The surface our binder covers is a patchwork of loops, helices and a stretch of strand, where greasy side chains lie among charged ones. It belongs to a 3-hydroxylacyl-ACP dehydratase from Pseudomonadota.

Here is the target: MTPCPWPIDDLLPHGRPMILIDAVDGYTADGLQASVTVRAGDPFIDRDRGAPAHLAIEWMAQACGAFVGVEARRAGAPVRLGLLLGTRNFAARQPWFPVGTRVGIRVALVYRDGEMGVFDCAVTVAKGSAAGDTVAEAQLTVYQPQDARSLLENDT

And here is the nanobody we start from: EVQLVESGGGLVQPGGSLTLSCAASGFTVSLFPMAWYRQAPGKKRELVAGILVTGITSYMDSVKGRFTISRDNAKNSVYLQMNSLRAEDTAVYYCATDIGDDEDYSPGDDFRLWGQGTLVTVSS

In silico complex, binder last:
Amino acid sequence: MTPCPWPIDDLLPHGRPMILIDAVDGYTADGLQASVTVRAGDPFIDRDRGAPAHLAIEWMAQACGAFVGVEARRAGAPVRLGLLLGTRNFAARQPWFPVGTRVGIRVALVYRDGEMGVFDCAVTVAKGSAAGDTVAEAQLTVYQPQDARSLLENDT
Amino acid sequence: EVQLVESGGGLVQPGGSLTLSCAASGFTVSLFPMAWYRQAPGKKRELVAGILVTGITSYMDSVKGRFTISRDNAKNSVYLQMNSLRAEDTAVYYCATDIGDDEDYSPGDDFRLWGQGTLVTVSS
């Protein structure tokens, strides 16, 4: 696991309100580990209940994007927008992650064909008696076109 | 042509309601995060509401319970239902999304594609 030298802001094309990941903790040739703490006042967080479980899909998607962002930074290429095309086998052990929960997001590239990648993704708890337990998982299909204009040229 | 066009703004009394519409052309809204921003005179532009590709929504604290963002994929549009309007809601409202080339991104912008805006004035 290589320590990540870039802040998450440099790895995703989003502005700060839409970046939900706090940091990339490390990466390998085919995977990445990121972290987030559930905070009241952050976008998509319920002040009383915390993060809804399916928000983990967005955490996983942004971790996949960060992995591609690391590849781009290492290659001296621009970070580009990726699209979540599909989610398979999403499972979560609880409907909410309370405010104050610290979680790790691990993504691993399983298959890549051109502009498409399939990632196995998991969310783990970083603290407490459930530390190291997987609390959510999914397989994500992401698409990053070399030229986003193919998505933009569907003018009517 | 890729664009966002807002409509539905106007003058309304406190306590009233408006529905803002954002019609998208040249791309499919369901594939991108969509957001409503607003800017009052002399203020920084602020995020009012957002909707993720997954359908998860978010709202700034001062509008929670009063505003609802929604998406209609068949009409390729995003809406902001604004209820119980207050004087502090007076602003130009913008629809935005993160689509475009890296060269379209300006430092300080949250998103790359913006509409022209629609004015909402809440006044007695």

Numbering runs sequentially along each chain, without an antibody scheme. Every structure here is computed, and every effect comes from comparing modelled interfaces rather than from measurement. Each step mutates the best design so far, which I call the reference. We begin with one that has no reliable predicted placement on the target.

Our first mutation is Asp102→Trp, in the binder's CDR3, where there are no dependable contacts to describe. Relative to the reference, it makes an equivalent predicted binder. The placement remains uncertain, so a large aromatic here seems insufficient to anchor it, and we keep the starting design.

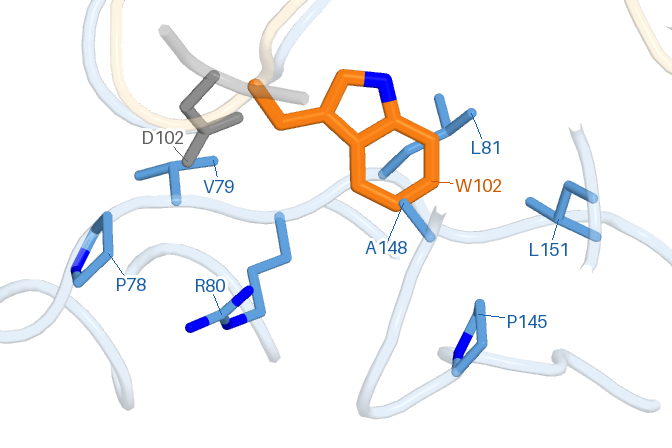
Asp102→Trp, with the old side chain gray, the new one orange, and target residues including Pro78, Val79 and Leu81 blue. Here and below, any dashes link polar atoms that lie close in one sampled model; the discussion ignores those that don't recur across predictions.

Next comes Thr57→Trp in CDR2, again with no known partner for the old residue. It is predicted to underperform the reference. No trustworthy complex emerges, so contacts cannot tell us why.

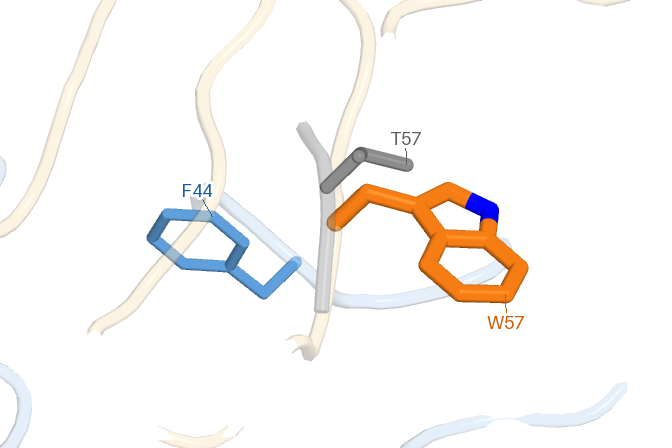
Thr57→Trp beside the target's Phe44.

Ser58→Leu/Arg112→Asp removes a hydroxyl from CDR2 and reverses a charge in CDR3, neither with established contacts. The computed effect is unfavorable for binding. The nanobody is still unplaced, and we cannot divide the blame.

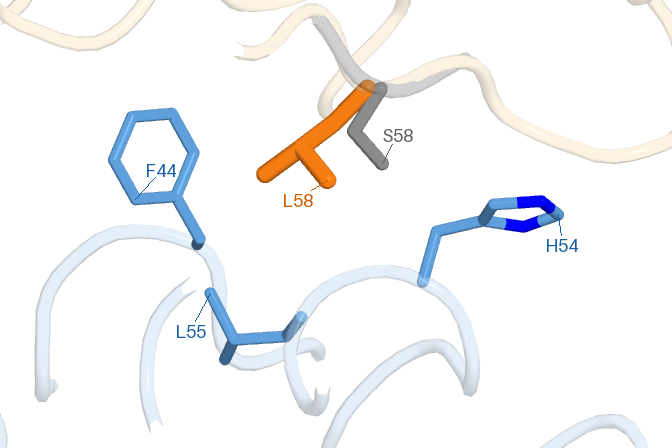
Ser58→Leu near the target's Phe44, His54 and Leu55, with the old binder laid onto the new pose.

Gly26→Ser/Gly50→Asn/Asp110→Phe changes one residue in each CDR, all without defined partners. Relative to the reference, it makes a poorer predicted binder. Replacing two glycines may restrict the backbone, but without a settled complex that is a guess.

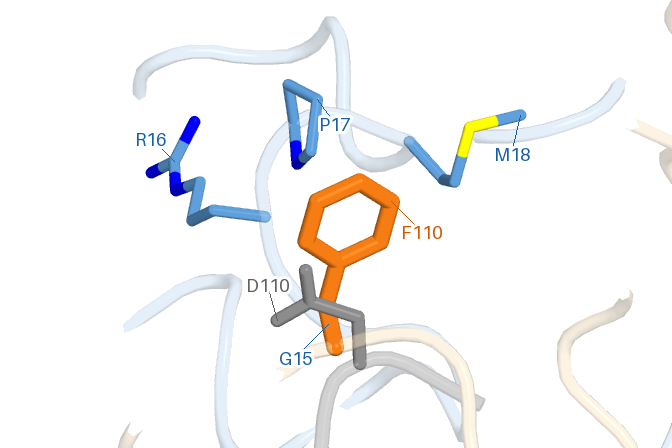
Asp110→Phe with the target's Gly15, Arg16, Pro17 and Met18.

Now take Thr54→Ile in CDR2, where the threonine has no assigned contact. It is predicted to outperform the reference, and we carry it forward. The nanobody now has a credible placement, with its Ile54 against Ile57 on a target helix. Isoleucine keeps threonine's branched shape while trading the hydroxyl for hydrocarbon, which probably suits that greasy neighbor.

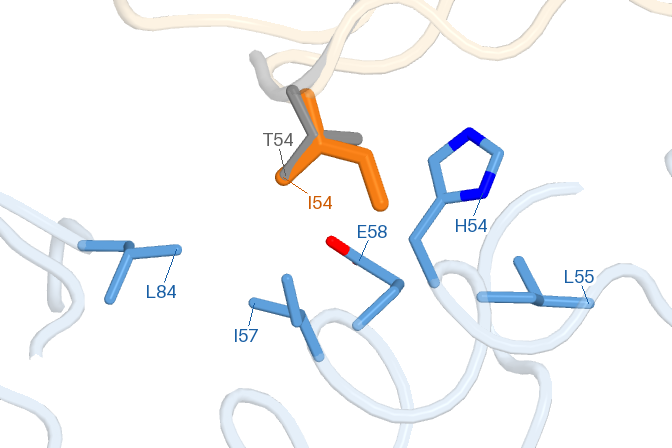
Thr54→Ile among the target's His54, Leu55, Ile57, Glu58 and Leu84.

The next step is Phe27→Ile/Gly50→Asp/Asp102→Leu. Phe27, in CDR1, rests on the target's Leu152, while Gly50 grazes target Phe44, and Asp102 grazes target Pro78 and Val79. The predicted effect is neutral, and the reference stands.

The nanobody shifts. Its Ile27 still meets Leu152, and its Asp50 and Leu102 lean on target Phe44 and His14, respectively. Elsewhere, contacts form with target Pro52, Met18 and Gly15, but the binder's Asp98 loses its hydrogen bonds and its Ile99 leaves Leu152. Gains and losses plausibly cancel.

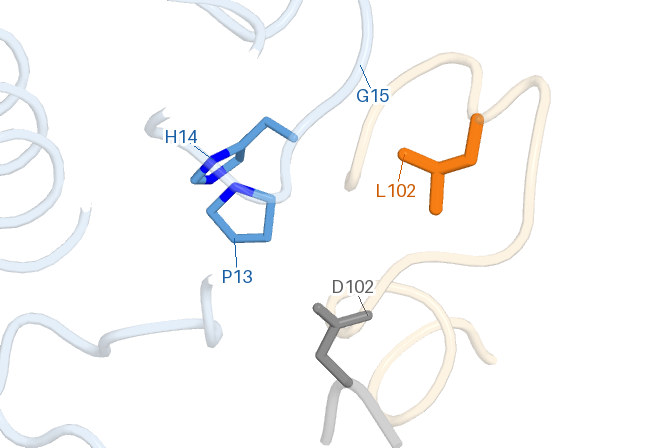
Asp102→Leu near the target's Pro13, His14 and Gly15, with the old binder superimposed on the new pose.

Consider Asp98→Thr/Pro107→Tyr, both in CDR3. Asp98 lies against the target's His14 and hydrogen bonds to it and to the backbone of Gly15; Pro107 sits on target Asp10. The pair gives a poorer predicted binder than the reference. The placement becomes unreliable, perhaps because threonine cannot reproduce the carboxylate's bonds, or because the loop needs proline's stiffness.

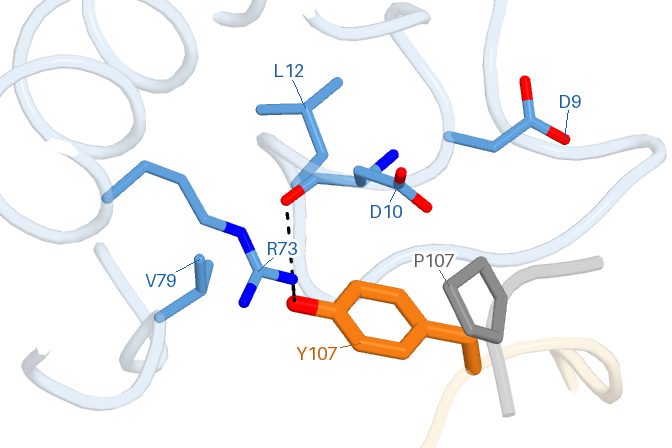
Pro107→Tyr with target residues including Asp9, Asp10 and Leu12.

Phe27→Arg/Gly50→Ser revisits the residues that lie on target Leu152 and brush target Phe44. In the prediction it matches the reference, which we keep. Arg27 only skims target Asp155, and Ser50 remains at the fringe of Phe44. As the binder shifts, its Ile56 gains target Pro52 and its Asp98 loses the bond to Gly15, apparently an even trade.

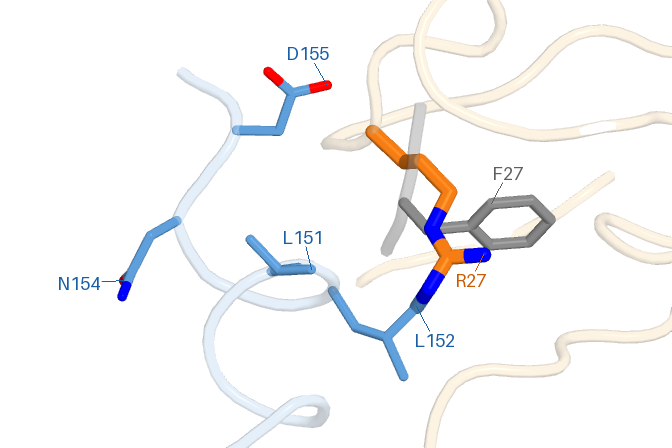
Phe27→Arg near the target's Leu151, Leu152, Asn154 and Asp155.

In Leu52→Val/Asp110→His, the CDR2 leucine presses on the target's Phe44 and Glu58, while the aspartate hardly reaches target Gly15. The computed effect is strongly unfavorable for binding. The complex is no longer well defined. I suspect the shorter valine cannot fill leucine's space, though the histidine could also contribute.

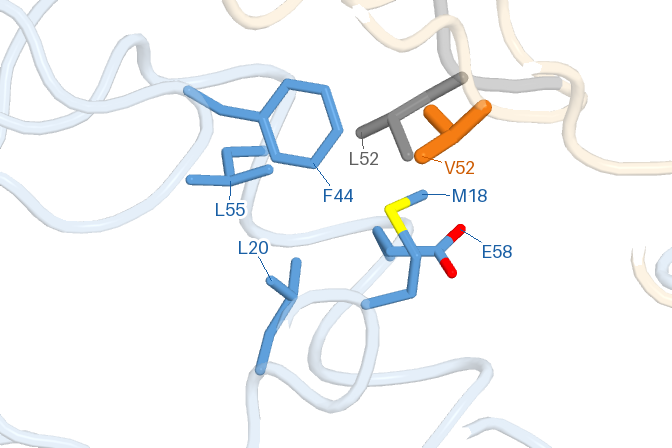
Leu52→Val with target residues including Phe44, Leu55 and Glu58.

Phe32→Tyr adds a hydroxyl to a CDR1 ring lying on the target's Leu81 and Leu83. The result is an equivalent predicted binder, so the reference is unchanged. Tyrosine touches the same leucines, which suggests that the ring does the work.

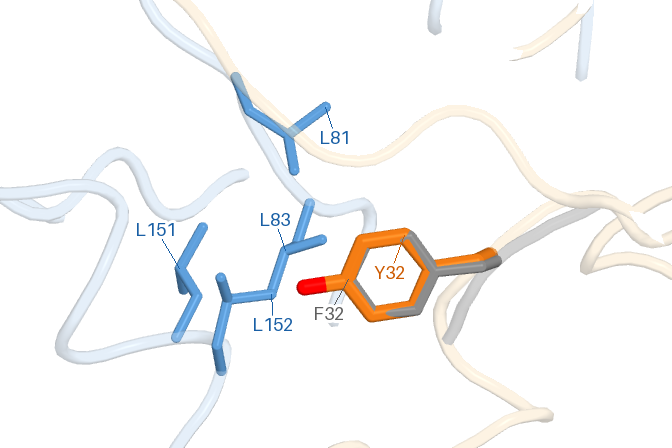
Phe32→Tyr among the target's Leu81, Leu83, Leu151 and Leu152.

Glu103→Asp shortens a CDR3 side chain with no persistent target partner. It is predicted to match the reference and is not kept. Aspartate finds no partner either, and with the charge preserved, the target presumably sees little difference.

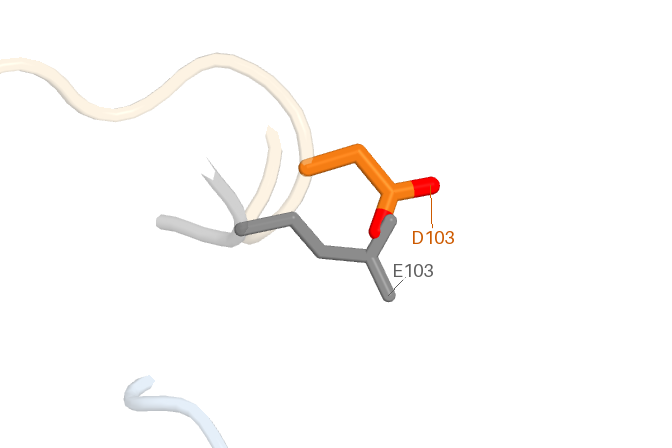
Glu103→Asp, with no target residue close enough to draw.

Then we have Ile56→Trp/Asp98→Asn. Ile56, in CDR2, nestles among the target's Phe44, His54 and Leu55, and Asp98 holds target His14 and Gly15. This pair is predicted to underperform the reference by a wide margin. No dependable placement survives. Tryptophan may be too bulky for that site, and asparagine gives up the charge and turns an accepting oxygen into a donor group; either could be responsible.

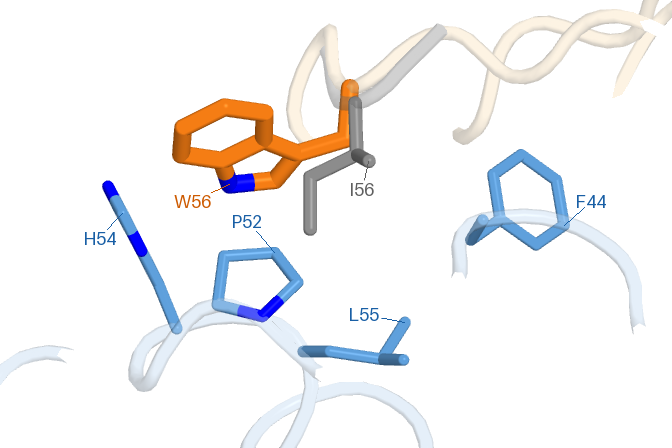
Ile56→Trp among the target's Phe44, Pro52, His54 and Leu55.

Let's look at Leu31→Arg/Tyr105→Trp. Leu31, in CDR1, touches the target's Leu83, while Tyr105, in CDR3, covers target Pro13 and hydrogen bonds to the backbone of His14. Relative to the reference, this makes a far better predicted binder, and it becomes our new reference.

Arg31 still lies along Leu83. Trp105 gives up the hydrogen bond but spreads over both Pro13 and His14. The broader ring may fit this loop better, and arginine offers a polar tip on a greasy stem, but we cannot credit either alone.

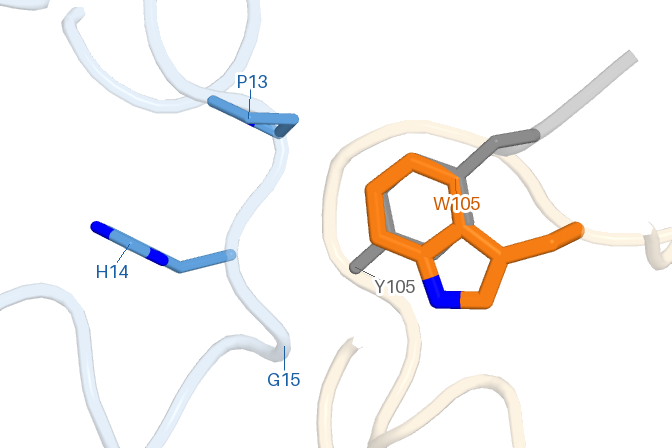
Tyr105→Trp beside the target's Pro13, His14 and Gly15.

Now comes Phe32→Tyr/Ile99→Ala/Phe111→Met. In this reference Phe32 touches the target's Leu83 and Leu151; in CDR3, Ile99 meets target Leu152 and Phe111 meets target Met18. The set is predicted to outperform the reference, and all three mutations go forward.

Tyr32 rests on target Leu81 and Leu83, Ala99 has no lasting contact, and Met111 stays on Met18. The tyrosine was neutral alone in an earlier background, so the gain may come from its companions or from the new context. Flexible methionine might fit more comfortably, but the contacts do not settle it.

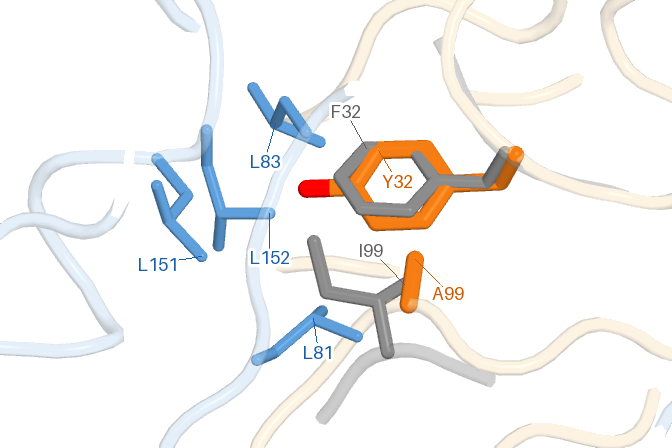
Phe32→Tyr/Ile99→Ala with the target's Leu81, Leu83, Leu151 and Leu152.

Ile51→His changes a CDR2 residue that only brushes the target's Phe44. The predicted effect on binding is strongly unfavorable. Histidine brushes Phe44 too; elsewhere, binder Thr28 gains target Asp155 and binder Pro107 loses target Asp9. Those changes hardly explain so large an effect. This position usually faces a nanobody's core, so a polar ring may disturb the support beneath CDR2.

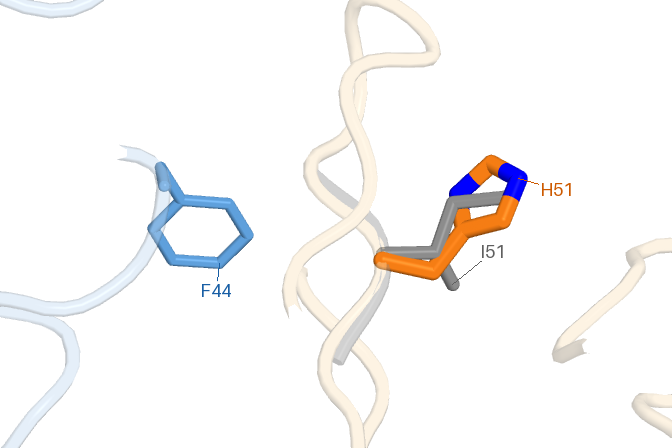
Ile51→His beside the target's Phe44.

The best design overall therefore carries Leu31→Arg/Phe32→Tyr/Thr54→Ile/Ile99→Ala/Tyr105→Trp/Phe111→Met. It is predicted to bind far better than the start, with a confidently modelled interface.

Here is its sequence: EVQLVESGGGLVQPGGSLTLSCAASGFTVSRYPMAWYRQAPGKKRELVAGILVIGITSYMDSVKGRFTISRDNAKNSVYLQMNSLRAEDTAVYYCATDAGDDEDWSPGDDMRLWGQGTLVTVSS

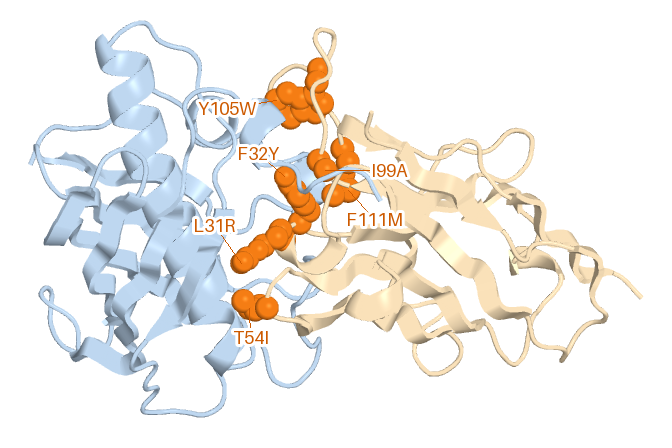
The whole final complex, with the target pale blue, the binder pale orange, and side chains that differ from the start as orange spheres.

So what does this target want? The predictions favor medium-sized aliphatic side chains in CDR2: the binder's Leu52, Ile54 and Ile56 cover the patch around target Phe44, Leu55, Ile57 and Glu58. Ile54 is the one gain traced to a single mutation. Nearby, binder Ser58 hydrogen bonds to the backbone of Phe44, and the framework's Asp61 forms a salt bridge with target Arg47.

Along the target's stretch from Pro13 to Met18, they favor a mix of hydrogen bonding and packing. The binder supplies a carboxylate at 98, a broad aromatic at 105, and nonpolar Pro33 and Met111, while its Asp109 and Arg112 bond to target backbone. In CDR1, the favored design lays an aromatic at 32 over target Leu81 and Leu83, and its Arg31 now hydrogen bonds to the backbone of target Leu84.

Binder positions 27 and 103 look tolerant of the changes tried. The predictions argue against histidine at 51 and, less directly because the mutations came in pairs, against shortening Leu52, enlarging Ile56 or replacing Asp98.